Our target is a polyketide cyclase from Actinomycetota, with this sequence: MSPHEVVEVVTIAAPPSAVWAAVSDPCGYGRWSPEATGAQRTSGDGAWAVGDRFTGLNKARLSWRTQCRVVVAQTERRFAFDVNVGPLPIARWAFELEELPDGRTFVTQRWTDRRDGVLGALAKPAGIPVGRGYDAATRNRQTMRATLDALKAELEGAN

We start from this 64-residue minibinder: MKIKKEIKGDILIAYIDGKPVIEAKKEEYLEMVYKKGAKDDKSAEKFLKKNPILALALLLKEVR

The predicted pose of the binder on its target:
């Protein structure tokens, strides 16, 4: 059985360089992302590189802060970072870009669950159901769809 | 790993190793605990006081 992962895609009428500028700068996510309200860079400067760290700022039903580290930074191709809350691994987020023959960009957003069962193990002794009515993959599919639609609108409407 | 919580009026703040990581309105965290067996606000607050790691686990279900 594969790990928990959600993939959503969109085609954006913008070149890979424009898409890259948006997805490779976590500090700018608040302009278009529904839940990522911003980021505070905590290491490095200039272009984001593997190993650079930031605090992610997020809001949905609640607000949370994450400790993030860039794990992939392949210009105009792939940008990914790992997300922790304190010492707890939570997720990996990735954007993958492919230039189409007509110059548009095919964008894949990928969420990978890095929770090693800790949440479930903590919840089970208290009788807390893990799966019913509250499905992280289902919620992420919805929010990732909204994120990609917002990114598309931002980049196609920026002119 | 040291987990701590603080309730200021309508806001719960969860800390890990002295740093705030989660902030939730009272209604939101009580709703999560009510679905897990608490009967009223006083019972929910008692549950959170006695079970800080589990309370954090409930809140972490919203973190992505």
């Amino acid at each position: 059985m594969s790990p928990h992962e959600v993939v959503e895609v969109v085609t954006i009428a913008a070149p890979p360089s424009a898409v890259w500028a948006a997805v490779s700068d976590p500090c700018g996510y608040g302009r278009w992302s529904p839940e990522a309200t911003g980021a505070q860079r905590t290491s490095g400067d200039g272009a984001w590189a593997v190993g650079d760290r930031f605090t992610g700022l997020n809001k949905a039903r609640l607000s949370w802060r994450t400790q993030c580290r860039v794990v992939v930074a392949q210009t105009e191709r792939r940008f990914a970072f790992d997300v922790n809350v304190g010492p707890l691994p939570i997720a990996r987020w990735a954007f993958e870009l492919e230039e189409l023959p007509d110059g548009r960009t095919f964008v894949t957003q990928r969420w990978t669950d890095r929770r090693d069962g800790v949440l479930g193990a903590l919840a089970k002794p208290a009788g807390i159901p893990v799966g019913r009515g509250y499905d992280a993959a289902t919620r992420n599919r919805q929010t990732m769809r909204a994120t990609l639609d917002a990114l598309k609108a931002e980049l196609e409407g920026a002119n | 790993m040291k987990i701590k919580k603080e309730i200021k009026g309508d806001i719960l703040i969860a800390y890990i190793d002295g740093k705030p990581v989660i902030e939730a309105k009272k209604e939101e965290y009580l709703e999560m605990v009510y679905k897990k067996g608490a009967k009223d606000d006083k019972s929910a607050e008692k549950f959170l006081k006695k079970n800080p790691i589990l309370a954090l686990a409930l809140l972490l279900k919203e973190v992505r």

Every structure and every effect on binding here is a computed prediction, presumably reasonable but not measured.

We begin with A24V. Ala24, on the binder's third strand, rests against the target's Leu62. Carrying A24V, the design probably binds more strongly than the starting sequence. Valine touches the same leucine, and its branched side chain likely covers it better while also suiting a strand. This becomes the parent sequence, the best so far, on which we build.

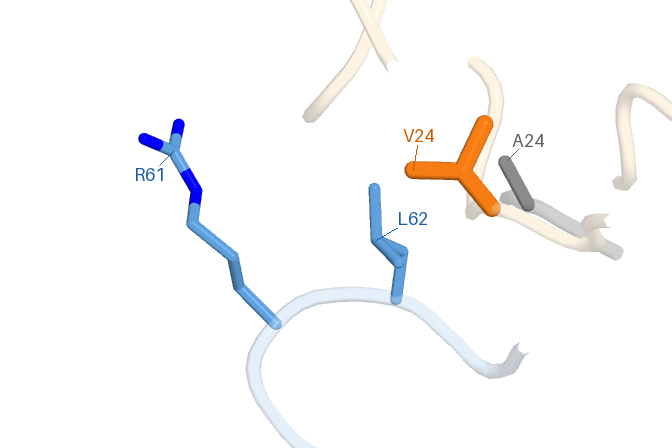
Here is A24V beside the target's Arg61 and Leu62, with the old side chain gray, the new one orange and target residues blue. These views use one predicted model apiece and draw its polar contacts as dashes; a bond that most other predictions lack is treated as absent in the text.

Next is L59Y, in the binder's third helix, where Leu59 also meets the target's Leu62. The mutation is predicted to weaken binding greatly. The binder can no longer be placed on the target with confidence, so we have no new contacts to read. Tyrosine may simply be a poor fit for leucine's space. We keep Leu59.

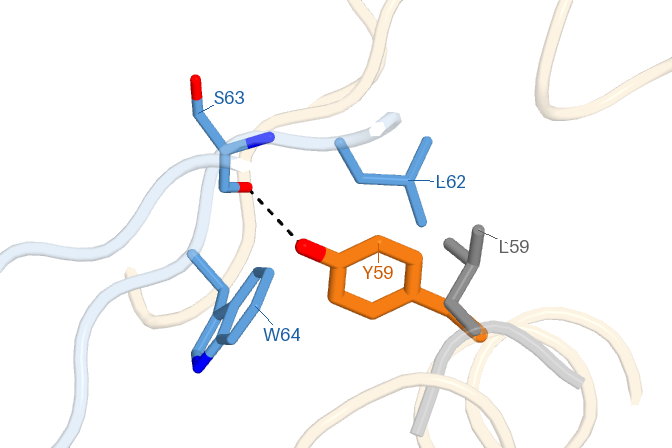
L59Y is shown with the target's Leu62, Ser63 and Trp64.

Round three combines K36A, I53P and R64S. Lys36, in the first helix, grazes the target's Pro129, and Ile53, in the third, touches its Leu122. The binder's terminal Arg64 forms a salt bridge with the target's Glu35 and lies against its Trp64, Trp93 and Asn140. This variant's predicted affinity is higher than the parent's.

Ala36 has no lasting contact, and Pro53 still meets Leu122. Ser64 hydrogen-bonds to Glu35 and, through its backbone, to Trp93. The binder's Leu56 and Ala57 now reach Leu122, and its Leu60 reaches the target's Ile90. The third helix seems to sit more snugly, though we cannot credit any one mutation. All three go forward.

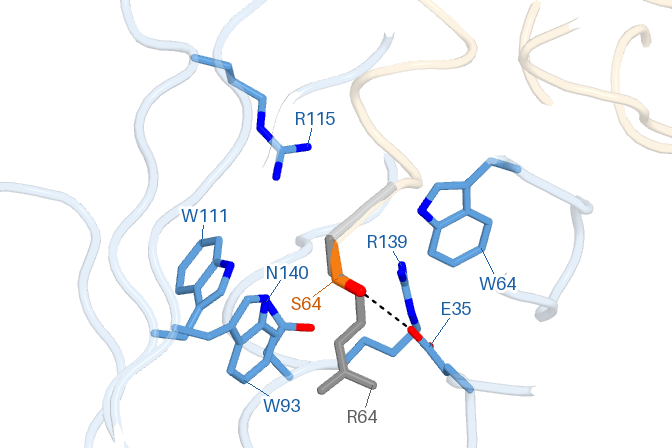
R64S is shown among target residues including Glu35, Trp64, Trp93 and Asn140.

Now K35A, in the first helix, where Lys35 only brushes the target's Gly133. If we introduce it, binding is expected to stay about the same. Alanine makes no steady contact, and the lysine was probably contributing little. The parent sequence stands.

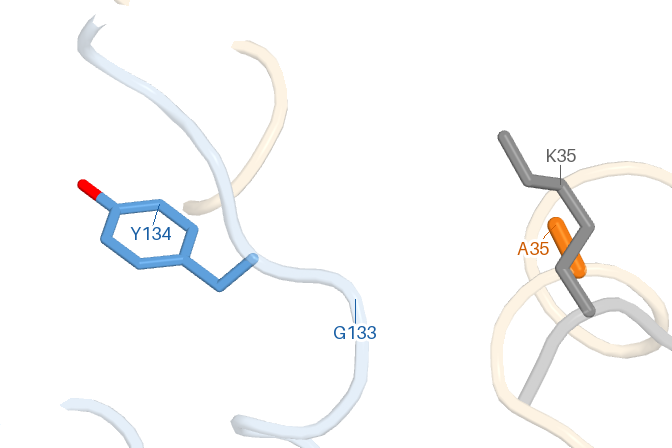
K35A appears beside the target's Gly133 and Tyr134.

Round five is I22R, on the third strand, where Ile22 leans on the target's Leu62. What this does to predicted binding is reduce it sharply. No reliable arrangement of the complex emerges. A long, charged side chain is presumably costly to bury against a leucine, and we keep isoleucine.

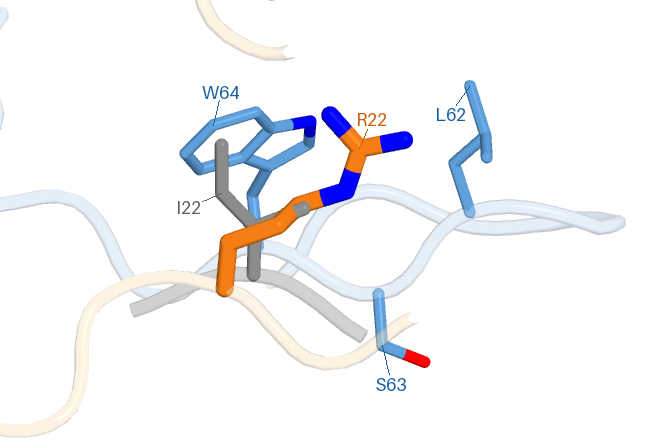
I22R appears with the target's Leu62, Ser63 and Trp64.

Then come I3V, E28N and L60Q together. Ile3, on the first strand, skims the target's Leu122, and Glu28, in the first helix, pairs with its Arg61. Leu60, in the third helix, nestles among the target's Val85, Ile90 and Leu119, with a backbone hydrogen bond to its Arg115. Carrying these mutations, the binder is probably far weaker than the parent.

Val3 has no steady contact, and Asn28 hydrogen-bonds to the backbone of Arg61. Gln60 keeps only the backbone bond, while the binder's Pro53, Leu56 and Lys61 also lose packing. A polar amide in a greasy patch is the likeliest cause, though this round does not isolate it. We keep none of them.

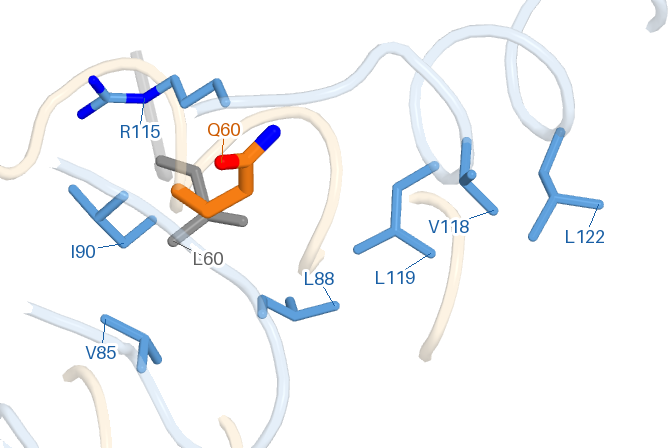
L60Q is shown with target residues including Val85, Ile90, Arg115 and Leu119.

With S64W we return to the binder's tail, where Ser64 hydrogen-bonds to the target's Glu35 and Trp93. The mutation leaves predicted binding about as it is. Tryptophan still bonds to Glu35 and spreads over it and the target's Ala36, Asn58, Trp64 and Trp93. There seems to be room for a large residue, but extra contact need not bring extra benefit. Serine stays.

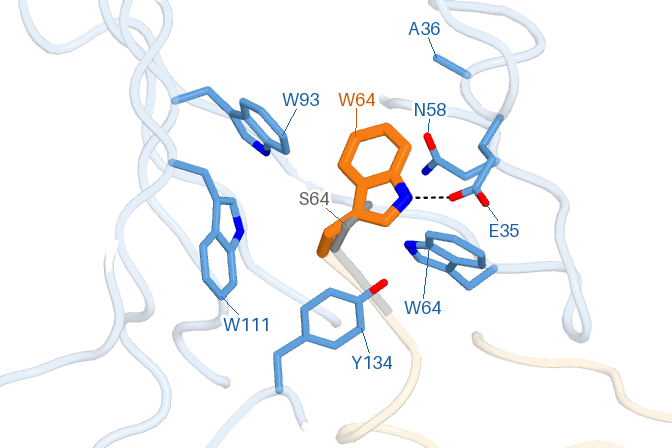
S64W is shown with target residues including Glu35, Ala36, Asn58, Trp64 and Trp93.

Round eight brings I13T, P53S and L54T. Ile13, on the second strand, has no regular partner on the target. In the third helix, Pro53 touches the target's Leu122 and Leu54 its Ala123. The variant's computed affinity is similar to the parent's. Ser53 stays against Leu122 and hydrogen-bonds to its backbone, while Thr54 meets the target's Ala126. These contacts may make up for the lost nonpolar surface. The parent is unchanged.

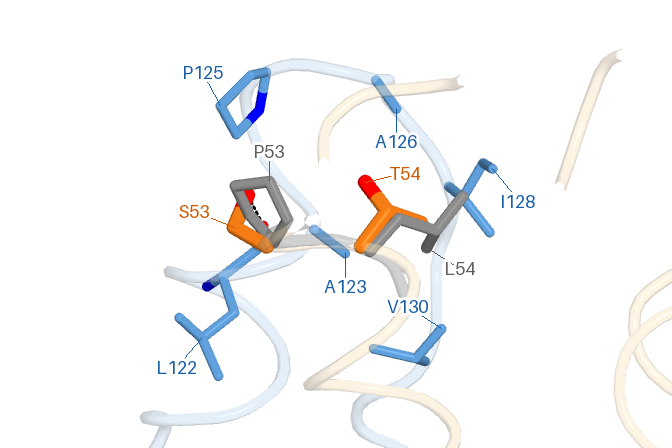
L54T and P53S appear with target residues including Leu122, Ala123 and Ala126.

Now E28I, which replaces the first-helix glutamate that forms a salt bridge with the target's Arg61. If we make this mutation, binding is predicted to improve. Isoleucine lies against that same arginine. An exposed salt bridge often earns little because water competes for both charges, so covering arginine's hydrocarbon stem may be worth more. E28I joins the parent sequence.

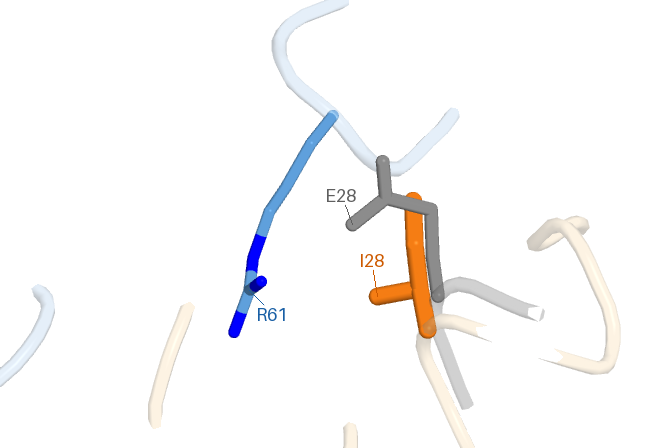
E28I is shown next to the target's Arg61.

Round ten is V63F. In the binder's tail, Val63 touches the target's Trp64 and Ile90, and its backbone bonds to the target's Arg115. What the variant does to modelled binding is reduce it. Phe63 keeps Trp64 but otherwise lies against the target's Arg61, Leu62 and Arg139. The binder's Ser64 loses its bonds to Glu35 and Trp93, and its Ile22 loses Leu62. Despite some new contacts elsewhere, the ring appears to push the tail out of place. We keep valine.

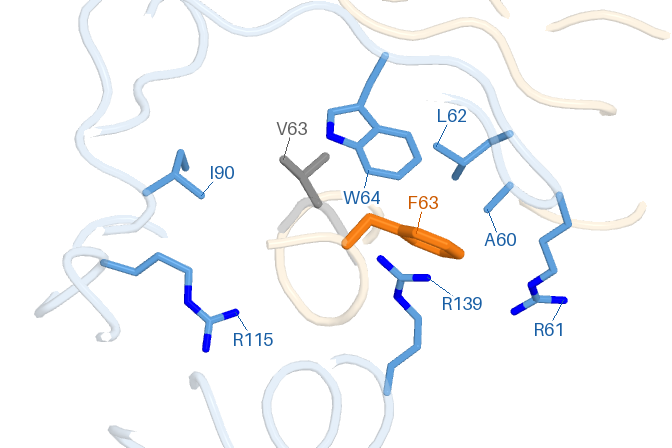
V63F is shown among target residues including Arg61, Leu62, Trp64, Ile90 and Arg139.

Next we have E23A, L54A and L56Y. Glu23, on the third strand, bonds backbone to backbone with the target's Ser63. In the third helix, Leu54 covers the target's Ala123, Ala126 and Ile128, and Leu56 its Leu122. Carrying all three, the binder probably holds far more weakly than the parent.

Ala23 preserves the strand pairing. Ala54 trades its packing for a backbone bond to Leu122, which Tyr56 hardly reaches, and the binder's Leu60 loses the target's Ile90. Poorer packing along the helix is a plausible cause, despite new contacts from the binder's Asn51 and Ala57, but we cannot apportion the blame. The set is dropped.

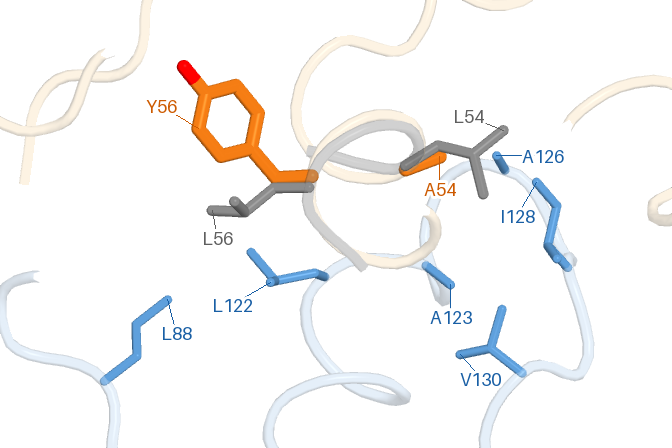
L54A and L56Y appear with target residues including Leu122, Ala123, Ala126 and Ile128.

Round twelve is D10E, in a binder loop where Asp10 makes no steady target contact. The mutation is predicted to leave binding much as it is. Glutamate keeps the charge and finds no partner either, which likely explains the result, although the binder's Leu54 slips off the target's Ala126. Asp10 stays.

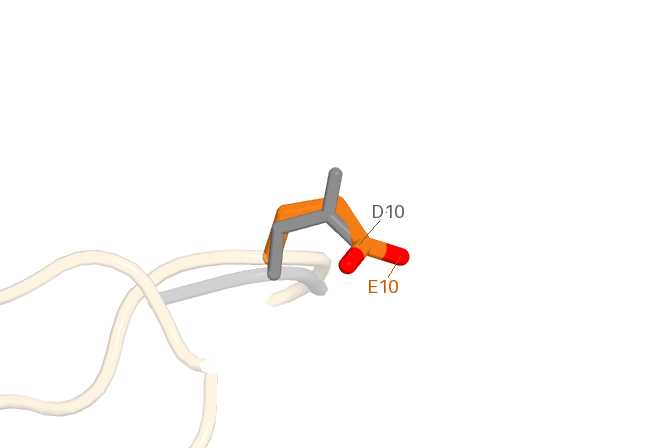
D10E is shown with no target residue near enough to draw.

Now L59H. In this parent, the third helix's Leu59 only grazes the target's Leu62. The variant's predicted affinity is lower. Histidine grazes Leu62 too, but the binder's Ile22 loses that residue and its Lys61 loses the target's Val130. Leucine may help hold its neighbours in position in a way a polar ring cannot. We keep it.

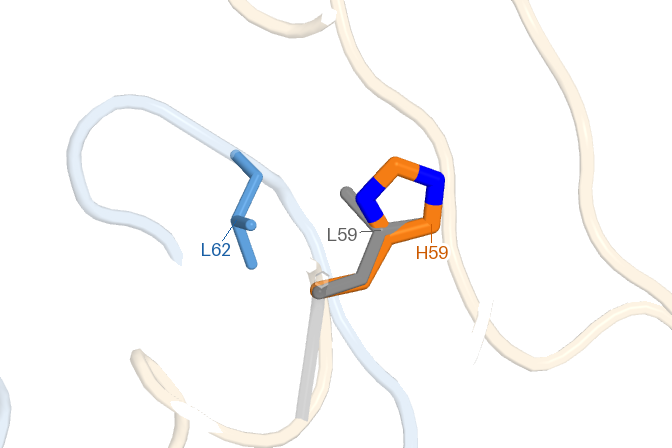
L59H appears beside the target's Leu62.

Round fourteen combines I16L, E31F and L54M. Ile16, on the second strand, touches the target's Val85 and Pro87. Glu31, in the first helix, forms a salt bridge with the target's Arg61, and Leu54 covers the target's Ala123, Ala126 and Ile128. If these mutations go in, binding is expected to weaken.

Leu16 exchanges Pro87 for the target's Leu88, Phe31 scarcely reaches Arg61, and Met54 keeps leucine's partners. Giving up a salt bridge with little packing in return may be the cost, though the other mutations could contribute. The parent stands.

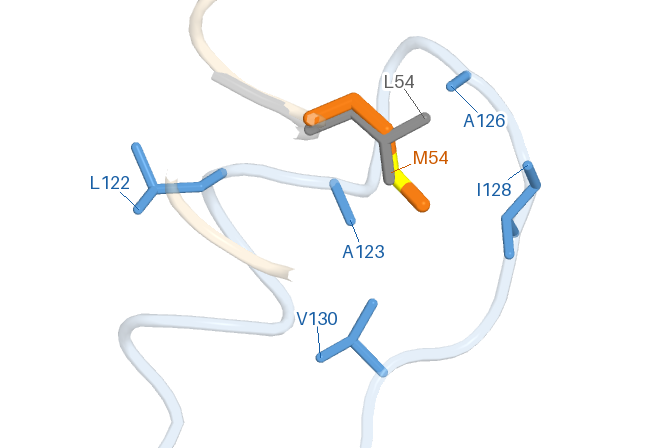
L54M is shown with target residues including Ala123, Ala126 and Ile128.

Then we try P53V, V63E and S64T. The binder's Pro53 touches the target's Leu122. In the tail, Val63 meets the target's Trp64, Ile90 and Arg115, and Ser64 hydrogen-bonds to its Glu35, Trp93 and Trp111. What this trio does to predicted binding is cut it severely.

Val53 retains Leu122. Glu63 touches the target's Leu62 and pairs with its Arg139, but comes close to the negative Glu35. Thr64 rests on Trp64 without serine's hydrogen bonds, and the third helix loses packing. Putting a charge at a nonpolar site may dislodge the tail, though V63E is not tested alone. Nothing carries forward.

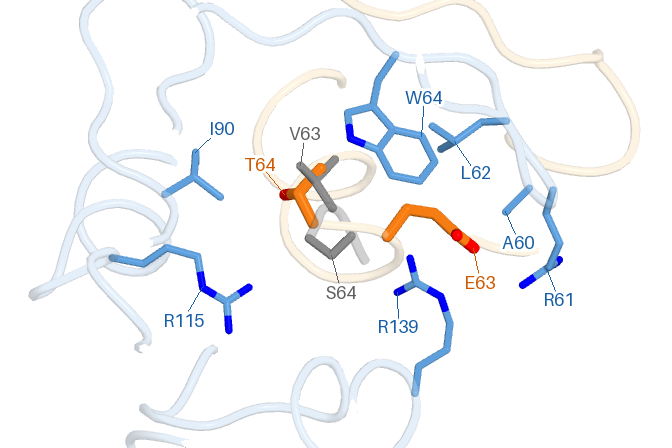
V63E and S64T appear with target residues including Leu62, Trp64, Ile90 and Arg139.

Round sixteen repeats L59Y on the current parent, where Leu59 lightly touches the target's Leu62. Carrying tyrosine, the binder is probably weaker. Tyr59 touches Leu62 just as lightly, and the binder's Ile16 gains the target's Gly86, so the contacts do not explain the loss. As with histidine, a ring may fit poorly within the binder itself. Leucine remains.

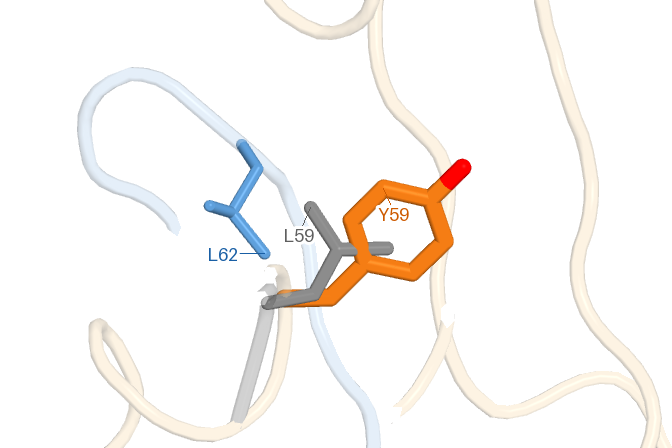
L59Y is shown next to the target's Leu62.

Next are K35A in the first helix, A38V in the loop after it, and S43A in the second helix. None of the old residues is in steady contact with the target. This variant's modelled affinity is higher than the parent's.

Val38 now reaches the target's Ile128, while neither new alanine finds a partner. K35A alone made little difference earlier, so the added hydrophobic contact is an attractive explanation, but Ala43 might also steady its helix. All three enter the parent sequence.

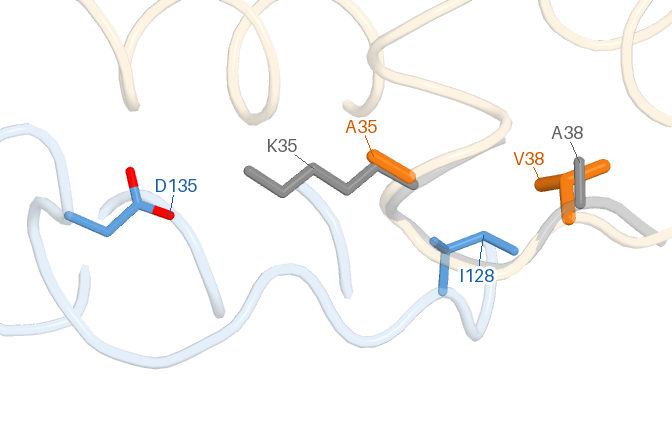
K35A and A38V appear with the target's Ile128 and Asp135.

Round eighteen is N51L, in the loop before the third helix, where Asn51 brushes the target's Ala126. The mutation weakens predicted binding. Leucine finds no lasting contact. The binder's Ile22 and Leu60 lose the target's Trp64 and Ile90 respectively, although its Glu62 and Val63 gain packing. Asparagine may support a loop shape that positions the helix, and we keep it.

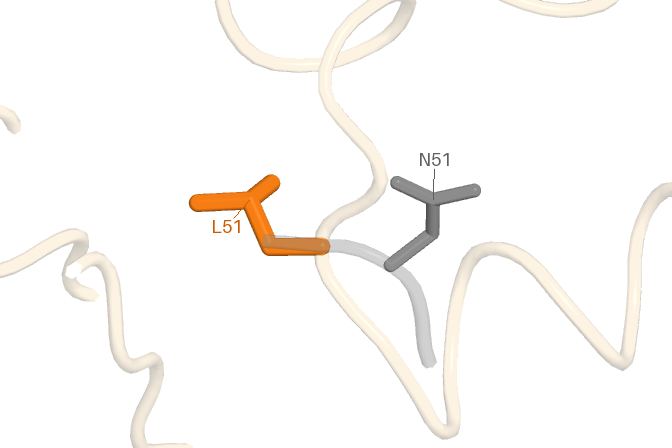
N51L is shown with the old binder laid onto the new pose and no target residue near enough to draw.

Now K61R. Lys61, in the third helix, lies along the target's Leu119 and Val130 and hydrogen-bonds to the backbone of Val130. If arginine is introduced, binding is expected to stay about the same. It preserves those contacts and adds the target's Tyr134, while the binder's Leu59 settles against the target's Leu62. Either long, positive side chain seems able to do the job, and lysine stays.

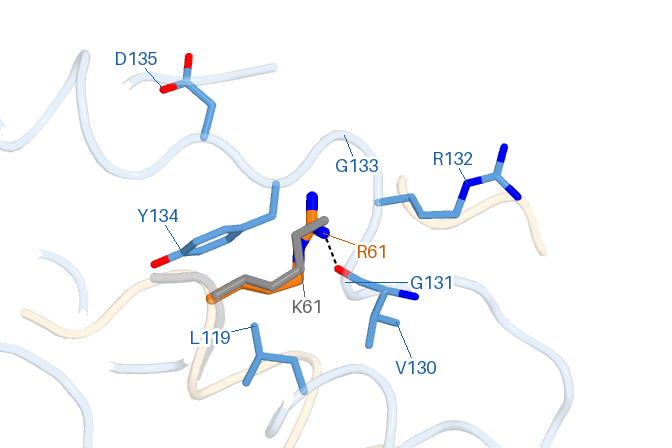
K61R is shown with target residues including Leu119, Val130 and Tyr134.

The best design overall is therefore the one from round seventeen, carrying A24V, E28I, K35A, K36A, A38V, S43A, I53P and R64S. It is predicted to bind far better than the start, and its interface is modelled with confidence.

Here is its sequence: MKIKKEIKGDILIAYIDGKPVIEVKKEIYLEMVYAAGVKDDKAAEKFLKKNPPLALALLLKEVS

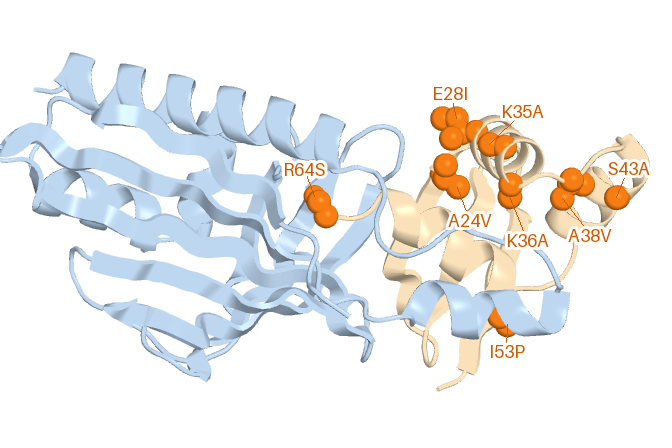
The whole final complex has the target in pale blue and the binder in pale orange, with side chains that differ from the start as orange spheres.

So what does this target want? The predictions favor a largely hydrophobic face, aligned by backbone bonds from the binder's Val21 and Glu23 to the target's Arg65 and Ser63. They favor branched, nonpolar residues at binder positions 22 and 24, against the target's Leu62. At the target's Arg61, they favor isoleucine at position 28, with Glu31 still supplying a salt bridge.

Elsewhere, the favored binder sets Ile16 against the target's Val85 and Pro87, and Leu60 among its Val85, Ile90 and Leu119. The binder's Pro53, Leu56 and Ala57 surround the target's Leu122, while Val38, Phe47 and Leu54 gather at the target's Ile128. Serine and threonine are tolerated together at 53 and 54. Position 61 takes lysine or arginine, 63 does best with valine, and 64 accepts serine or tryptophan, both capable of hydrogen bonding.

The predictions argue against arginine at binder position 22, rings at 59 or 63, and leucine in place of Asn51. With less certainty, because these mutations came in groups, they also discourage a polar residue at 60, a negative charge at 63, and alanine at 54 alongside tyrosine at 56.